# Nanobody loops at the surface of a LexA repressor DNA-binding domain-containing protein

Target sequence: MKNNNPRPVAQRCEVFQNVFDILLFAGHATKPFTSHDIQECVMDASINTIQNYLADLKERGYIEKDSNRTYVATQFTKDLLNVEGKIKP

Starting nanobody (VHH): QVQLQESGGGLVQAGGSLRLSCAASGSGAFLFVMGWYRQAPGKQRELLASIYRNGTTKYADSVKDRFTISRDNAKNTVYLQINSLKPEDTAVYYCNSGNPFFPEAKFEYWGQGTQVTVSS

Computed backbone of the complex, before any changes:
Amino acid sequence: MKNNNPRPVAQRCEVFQNVFDILLFAGHATKPFTSHDIQECVMDASINTIQNYLADLKERGYIEKDSNRTYVATQFTKDLLNVEGKIKP
Amino acid sequence: QVQLQESGGGLVQAGGSLRLSCAASGSGAFLFVMGWYRQAPGKQRELLASIYRNGTTKYADSVKDRFTISRDNAKNTVYLQINSLKPEDTAVYYCNSGNPFFPEAKFEYWGQGTQVTVSS
């Protein structure tokens, strides 16, 4: 039976949760957002950490630049999350 | 499903203080921006204070010298310390969680409210 090492798994799960939370936020956002908006609304992390997450998500095609400092989710991300422009009950 | 439960309301003399609590429970929620509102009979619901995930706080001008919002992320609990209470502070106080970037009501949650009554 393999030894469990919860610290490496817990750290990977925390990073995944942070990235997933940004992805869910971006997919549901109805206006462009900045790294500061992520810090205020999504997670208590440094701006540098958040900027690294956003750069990774942009490189992989989940978000894109809207202006110099703002991002939006790509249509691929919105389709993946089944997000529409209007909330249905 | 997220549930918000307020507590700490009651009857208090003018000049007194109360600490309101809002405990969040449930799974899978975006608990981004937390806030306290109040609604007196015959009046519109009024935003009093907001607290963001990073600890940034904002207050309505009417209460910024008397009310303090804080949050304990480990307990998923938000507090509102209300000091120097006046009869005009009598209202039902509501806890709210929401996100200004989302469509109306998306991942928005409200508590049932707690009554605060200030006697003169």

The target was a LexA repressor DNA-binding domain-containing protein, or possibly one domain of it. The site took in a helical stretch carrying D21, L24, F25 and H28, a loop from A29 to F33, and a second helical stretch carrying D37, Q39, E40, C41 and V42, followed by M43 and D44. Numbering is sequential along each chain and follows no antibody scheme.

In the starting binder, F30 and F32 of CDR1 lay against target L24, C41 and V42. CDR2 met target Q39 through V42, and CDR3 covered target F25, H28 and the loop. All structures and outcomes here came from computer prediction, and none was checked by experiment. A script chose the swaps and made each design from the best one so far, which I call the baseline.

## CDR3 and the target loop

With F107Y, the binder was predicted to bind the target about as before. Binder F107 had rested on target H28, whereas the tyrosine found no stable partner and the nanobody sat in a different pose. The added hydroxyl brought no evident benefit, so the starting design remained the baseline.

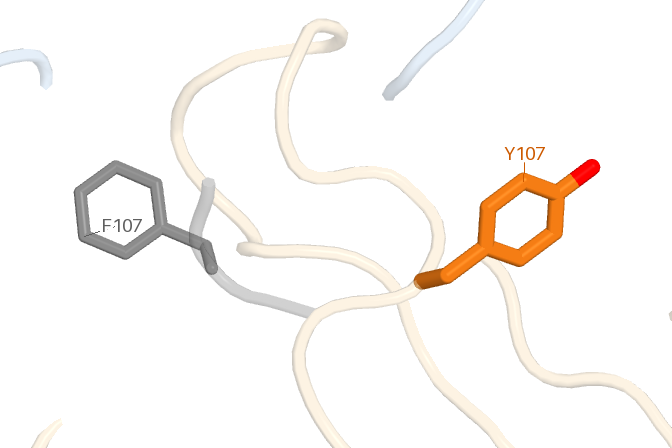
F107Y, with the old binder laid onto the new pose, the old side chain gray and the new one orange; target residues, blue in these close-ups, are too distant to be drawn here. Each close-up shows one of several predicted models, with close polar atoms joined by dashes; the description keeps to bonds found in a majority of the models.

V33P, Y52W, P100H and F101L together made what was likely a far poorer binder than the baseline. Binder F101 had nestled among target F25, A29, K31, F33, D37 and C41, with its backbone hydrogen-bonded to target T30. Binder Y52 had leaned on target E40 and C41, while binder V33 and P100 only grazed the surface. The variant could not be placed reliably. Leucine may have filled the phenylalanine's pocket poorly, but any of the swaps could have contributed.

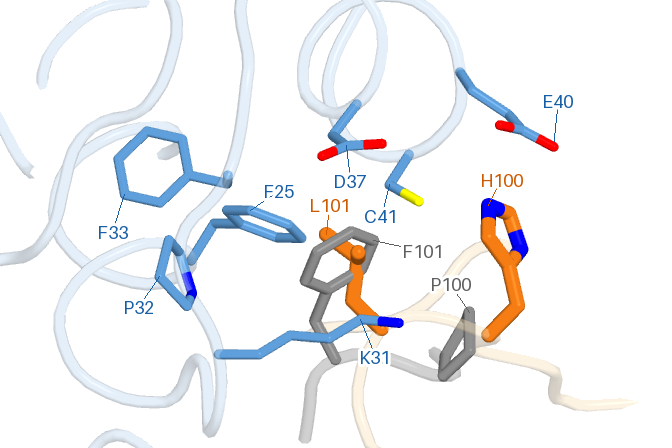
F101L and P100H, with target F25, K31, P32, F33, D37, E40 and C41.

When E104P was made, the binder was expected to bind better, and this design became the baseline. Neither residue at this CDR3 position made steady contact with the target, but the pose shifted. Binder F30 reached target H28, and binder F32 left target C41 and picked up D21 and L24. Binder R53 lost its backbone hydrogen bond with target E40. The benefit was presumably indirect: proline restricts a loop's backbone, and removing a negative charge may suit a site with several acidic residues.

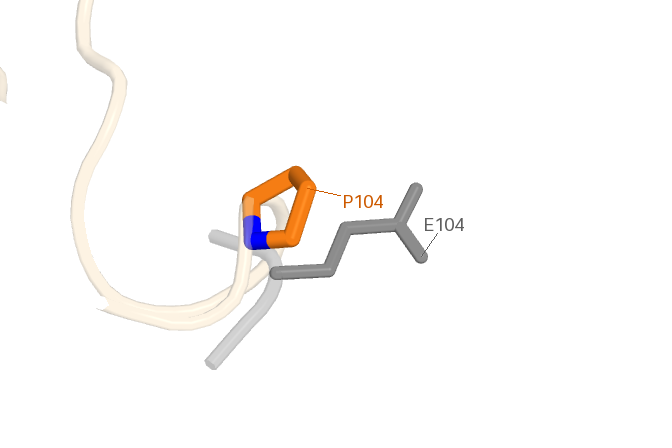
E104P, with no target residue near enough to be drawn.

## CDR2, CDR1 and the acidic residues

Against the new baseline, Y52T came out worse in predicted binding. The tyrosine had stretched across target E40, V42, M43 and D44. Threonine kept the contact with E40 and the hydrogen bond to its backbone but fell short of the rest, and binder R53 also came away from target Q17. Reduced coverage was a plausible cause in this setting.

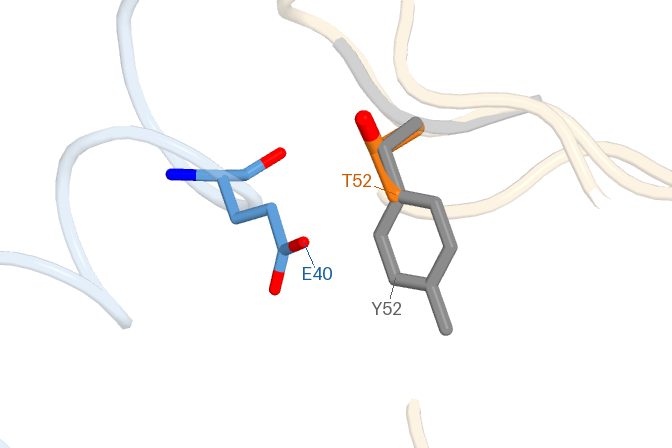
Y52T beside target E40, with the old binder laid onto the new pose.

With R53E and P103T, the binder was predicted to bind far less avidly, and no dependable pose emerged. Binder R53 had touched target Q17 and formed a salt bridge with D21, while binder P103 had sat on target T30. A glutamate facing an aspartate would turn attraction into repulsion, and losing the proline could loosen CDR3. This design did not separate the two possibilities.

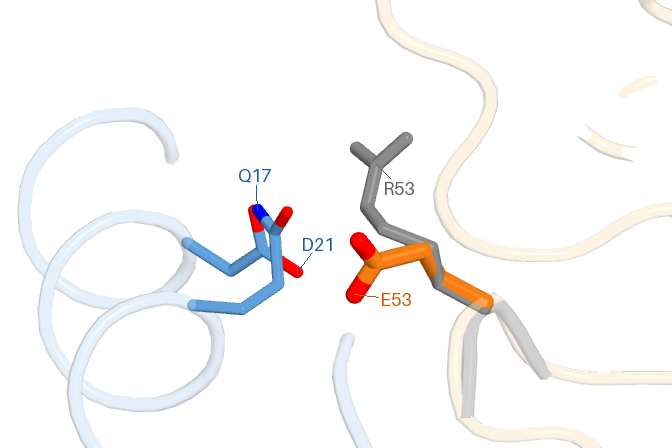
R53E laid onto the earlier design's pose, with target Q17 and D21.

F32G and Y52T together gave what was likely a better binder than the baseline, and both were carried forward. Binder F32 had contacted target D21, L24, F25 and V42, whereas glycine only brushed E40 and C41. Binder T52 again rested on target E40. The pose shifted, and although binder F30 left target L24, another part of CDR1 moved in: binder S27 hydrogen-bonded to target D21, and binder A29 settled against target L24 and F25.

Since Y52T alone had lost ground, the comparison pointed to F32G as the helpful swap, at least alongside T52. My inference is that removing the ring let CDR1 approach the helix differently, which was worth more than the ring's own contacts.

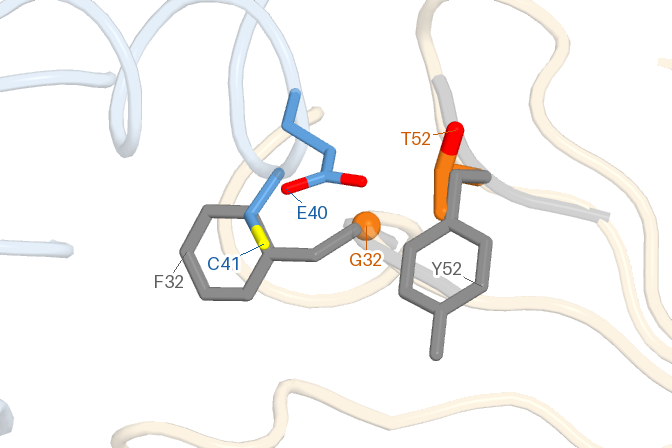
Y52T and F32G near target E40 and C41, with the old binder laid onto the new pose.

## The pocket between target F25 and D37

Compared with that baseline, G28S plus F101Y was computed to be far worse. Binder Y101 kept the backbone bonds to target T30 and added a hydrogen bond to D37, but lost touch with C41. Binder G28 had skimmed target D21, C41 and V42, while serine held no contact. The recently gained contacts of binder S27 and A29 also vanished, so the new hydrogen bond came alongside a partly disengaged CDR1.

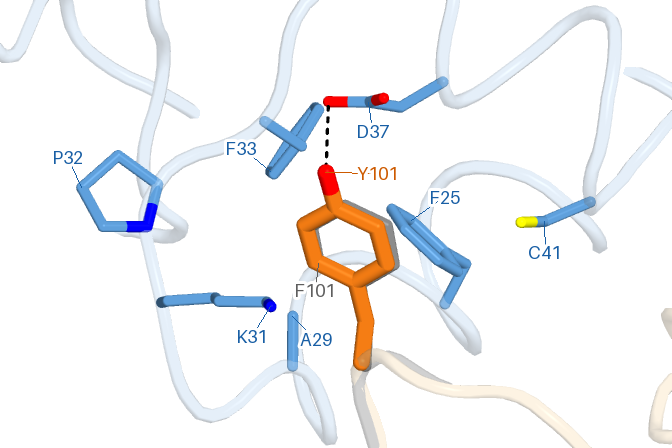
F101Y among target F25, A29, K31, P32, F33, D37 and C41.

When P100L was made, the binder was expected to bind far worse. Binder P100 had lain against target C41, and the leucine variant had no trustworthy placement. Leucine is also hydrophobic, so the likelier issue was shape. Proline may have held the CDR3 backbone in the turn that presented the neighbouring F101.

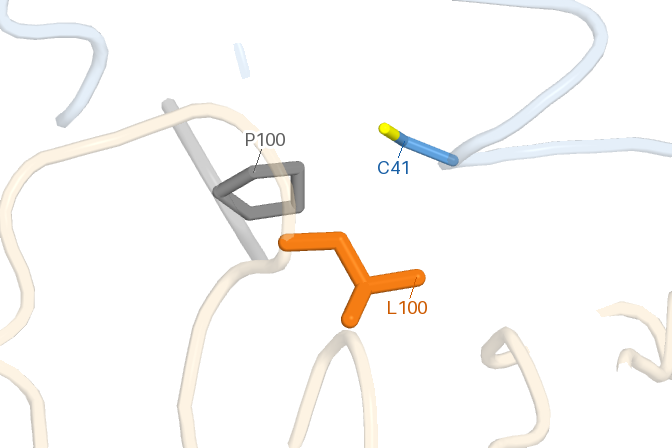
P100L next to target C41.

With F101G, the binder was predicted to hold the target far less tightly, again without a reliable pose. This swap removed the ring that had reached from target F25 across to F33, D37 and C41. Glycine could in principle still make the backbone bonds to target T30, which suggested that the side chain itself was needed to seat the loop.

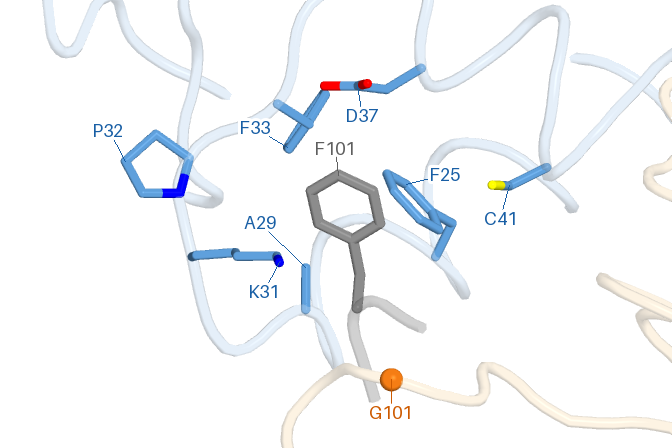
F101G laid onto the earlier design's pose, with target F25, A29, K31, P32, F33, D37 and C41.

## CDR1 along target D21, L24 and F25

S27A with G28T made what was likely a poorer binder than the baseline. Alanine lacked the hydroxyl that serine could offer target D21, and that hydrogen bond disappeared. Threonine found no lasting contact, and binder A29 came off target L24 and F25. Either the missing bond or a branched residue in place of glycine could have displaced the loop.

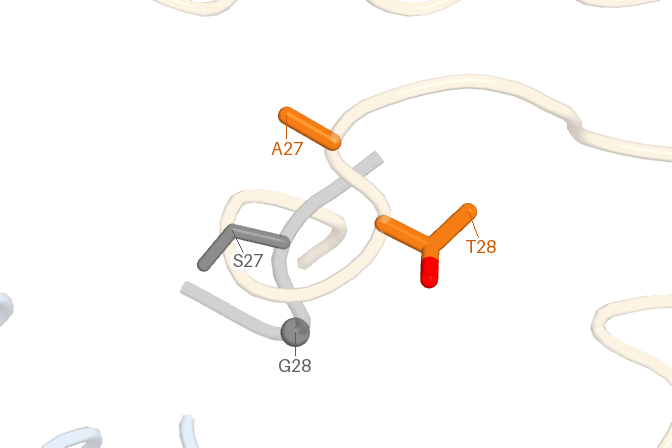
S27A and G28T, with the old binder laid onto the new pose and no target residue close enough to be drawn.

Set against the baseline, G32L was far worse in the prediction. Leucine made firmer contact than glycine had, reaching target F25 and C41, and binder F30 returned to target L24. However, binder S27 lost target D21, and binder A29 lost target L24 and F25. As with the original phenylalanine, bulk at position 32 seemed to keep the earlier part of CDR1 off the helix.

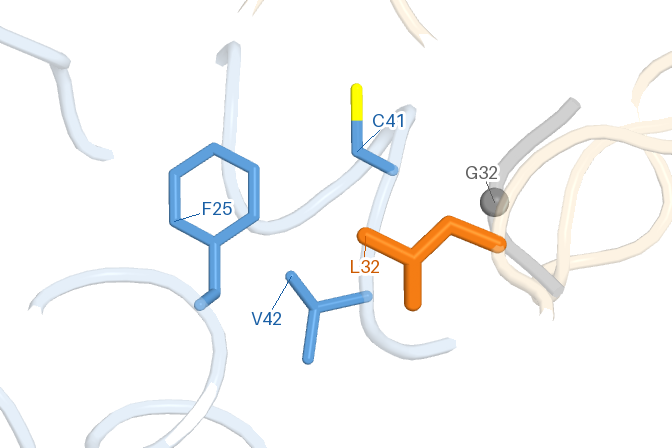
G32L with target F25, C41 and V42.

When A29I was made in the binder, it was expected to bind worse. The alanine had fitted against target L24 and F25. Isoleucine touched D21 and L24 instead, and the hydrogen bond from binder S27 to target D21 was lost. A methyl group apparently suited this close approach better than a larger, branched side chain.

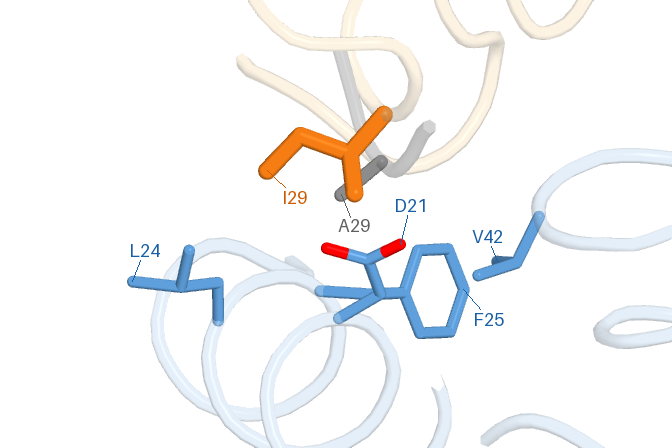
Binder A29I with target D21, L24, F25 and V42.

With S27A and G32L, the binder was modelled as binding far less avidly. Neither new residue kept a steady contact, the bond to target D21 was gone, and binder A29 again left target L24 and F25. G32L alone had already caused a large drop, so this design said little about the separate cost of S27A.

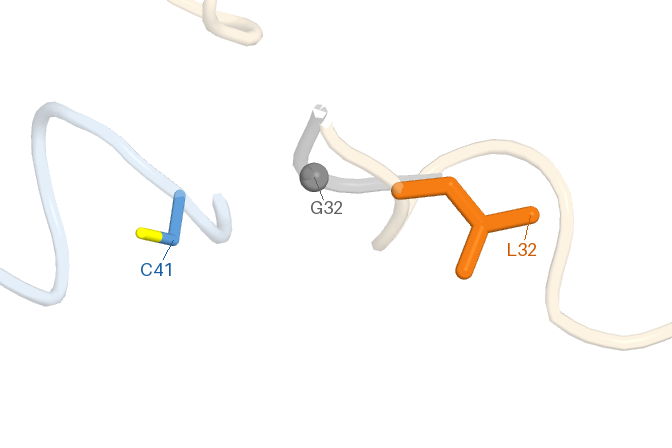
G32L near target C41.

## Around target Q39, E40 and C41

N54F gave a binder that was likely on par with the baseline, and the swap was not kept. Like the asparagine, phenylalanine lay on target Q39 and E40, and it added a backbone hydrogen bond with E40. Binder T52 and T56 gained hydrogen bonds to that glutamate too. The contacts did not explain why these additions brought no gain, but this CDR2 position evidently had room for a ring.

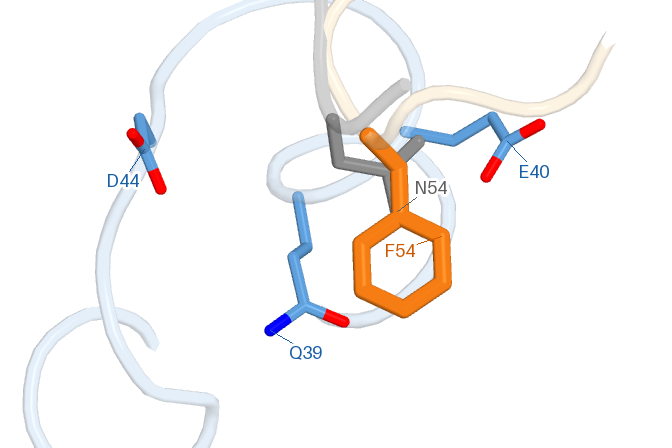
N54F with target Q39, E40 and D44.

Relative to the baseline, the combination of A29W, N54Q, N99M and F102W was computed to be far worse, with no credible pose. Binder N99 had touched target F25 and hydrogen-bonded to the backbone of C41, while binder F102 had covered target F25, H28 and A29. Binder A29 had also met target F25, and binder N54 had sat by target Q39 and E40. Every replacement was larger, so crowding around target F25 was a reasonable guess, though no single swap could be blamed.

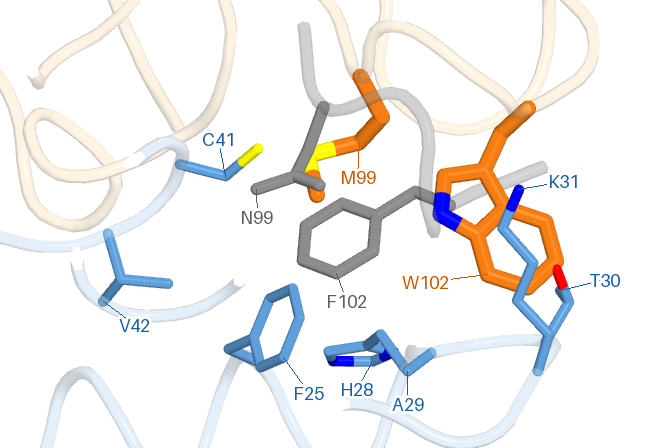
F102W and N99M laid onto the earlier design's pose, with target F25, H28, A29, T30, K31, C41 and V42.

When S27K, G32V, R53Y and F101Q were made, the binder was expected to bind far worse, and its position on the target became uncertain. By this stage binder R53 had been lying along target C41, V42 and M43, hydrogen-bonding to the backbones of E40 and V42. The other swaps replaced the serine bonded to target D21, added bulk at position 32 and put a polar amide in place of the pocket ring. With all the CDRs changed at once, the causes could not be untangled.

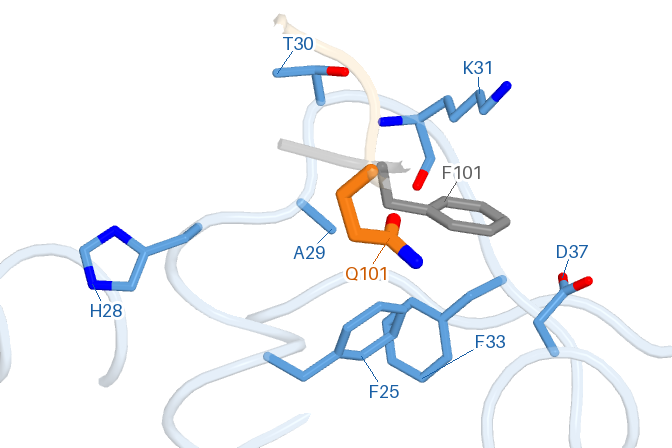
F101Q laid onto the earlier design's pose, with target F25, H28, A29, T30, K31, F33 and D37.

## The pocket and the rim of the site

With F101Y alone, the binder was predicted to bind less avidly. Tyrosine preserved the backbone bonds to target T30 and hydrogen-bonded to D37, but no longer touched target F33. Accommodating the hydroxyl may have moved the ring, or cost more in lost hydration than the bond repaid. The drop was smaller than when G28S accompanied it, implying that the serine had done additional harm in that pair.

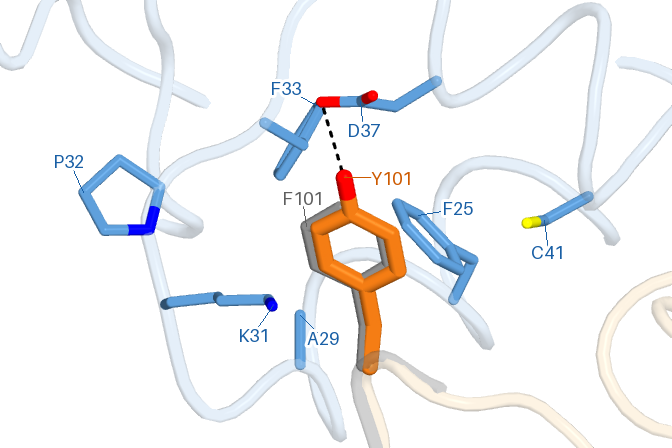
F101Y with target F25, A29, K31, P32, F33, D37 and C41.

G28P, V33I, T56N and F107Y together yielded what was likely a better binder, and this became the baseline. Binder P28 rested on target D21, which glycine had only skimmed, and binder N56 turned a glancing contact with target E40 into a hydrogen bond. Binder I33 just reached target E40 and C41, and binder Y107 stayed on target H28. Binder N54 also gained a hydrogen bond to target Q39 and contact with D44, while binder N99 lost its bond to target C41.

Proline may have steadied CDR1, and the asparagine amide may have reached the glutamate more easily than threonine could. None of these swaps was isolated on this background, so the credit belonged to the set.

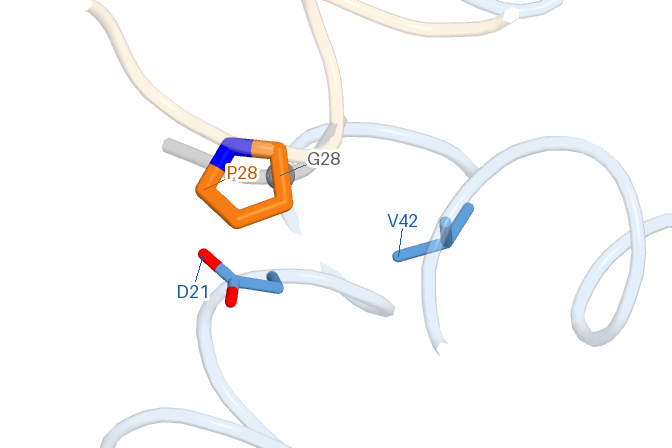
G28P with target D21 and V42.

Against this baseline, F101W came out worse in predicted binding. Tryptophan retained the backbone bonds to target T30 and the contacts with target F25, A29, K31 and D37, but lost F33 and C41. Binder P100 also left target C41 as binder N99 moved onto it. The larger ring probably could not settle into the pocket as phenylalanine had.

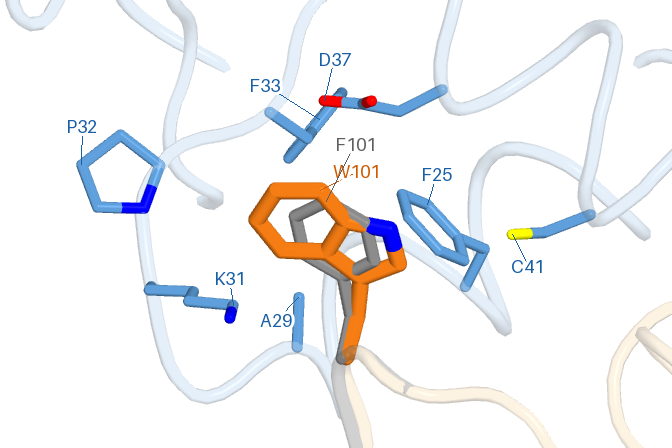
F101W with target F25, A29, K31, P32, F33, D37 and C41.

## The interface as a whole

The best design overall carried G28P, F32G, V33I, Y52T, T56N, E104P and F107Y. It was predicted to bind far better than the starting nanobody, and its interface was modelled with confidence.

Final sequence: QVQLQESGGGLVQAGGSLRLSCAASGSPAFLGIMGWYRQAPGKQRELLASITRNGNTKYADSVKDRFTISRDNAKNTVYLQINSLKPEDTAVYYCNSGNPFFPPAKYEYWGQGTQVTVSS

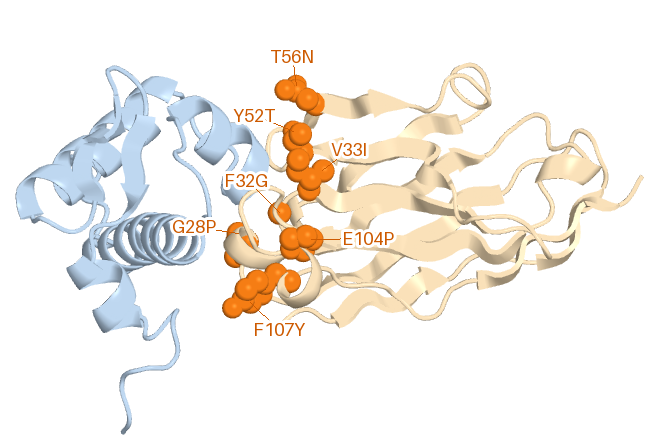
The whole final complex, with the target pale blue, the binder pale orange and the side chains that differ from the start as orange spheres.

The predictions favored a binder anchored by CDR3. Phenylalanine at 101 sat in the pocket lined by target F25, A29, K31, F33, D37 and C41, with its backbone bonded to target T30, and glycine, tyrosine and tryptophan each did worse there. Proline at binder 100 was strongly preferred to leucine, and proline at 104 helped without any steady target contact. Binder N99, F102, P103 and an aromatic residue at 107 completed the cover over target F25, H28 and T30.

In CDR1, the predictions favored compact residues that let the loop lie close to target D21 and F25: glycine at 32, alanine at 29, serine retained at 27 and, as part of a combination, proline at 28. In CDR2, the best design surrounded target Q39 and E40 with the neutral polar side chains of T52, N54 and N56, and laid R53 along target E40 through M43. Position 54 also tolerated phenylalanine.

The changes to avoid, by these predictions, were added bulk at binder 29 or 32, replacement of P100 or F101 and, less certainly, serine or threonine at 28 or a negative charge at 53. A new contact at one position often came with losses elsewhere, so each swap had to be judged by how the whole loop sat afterwards.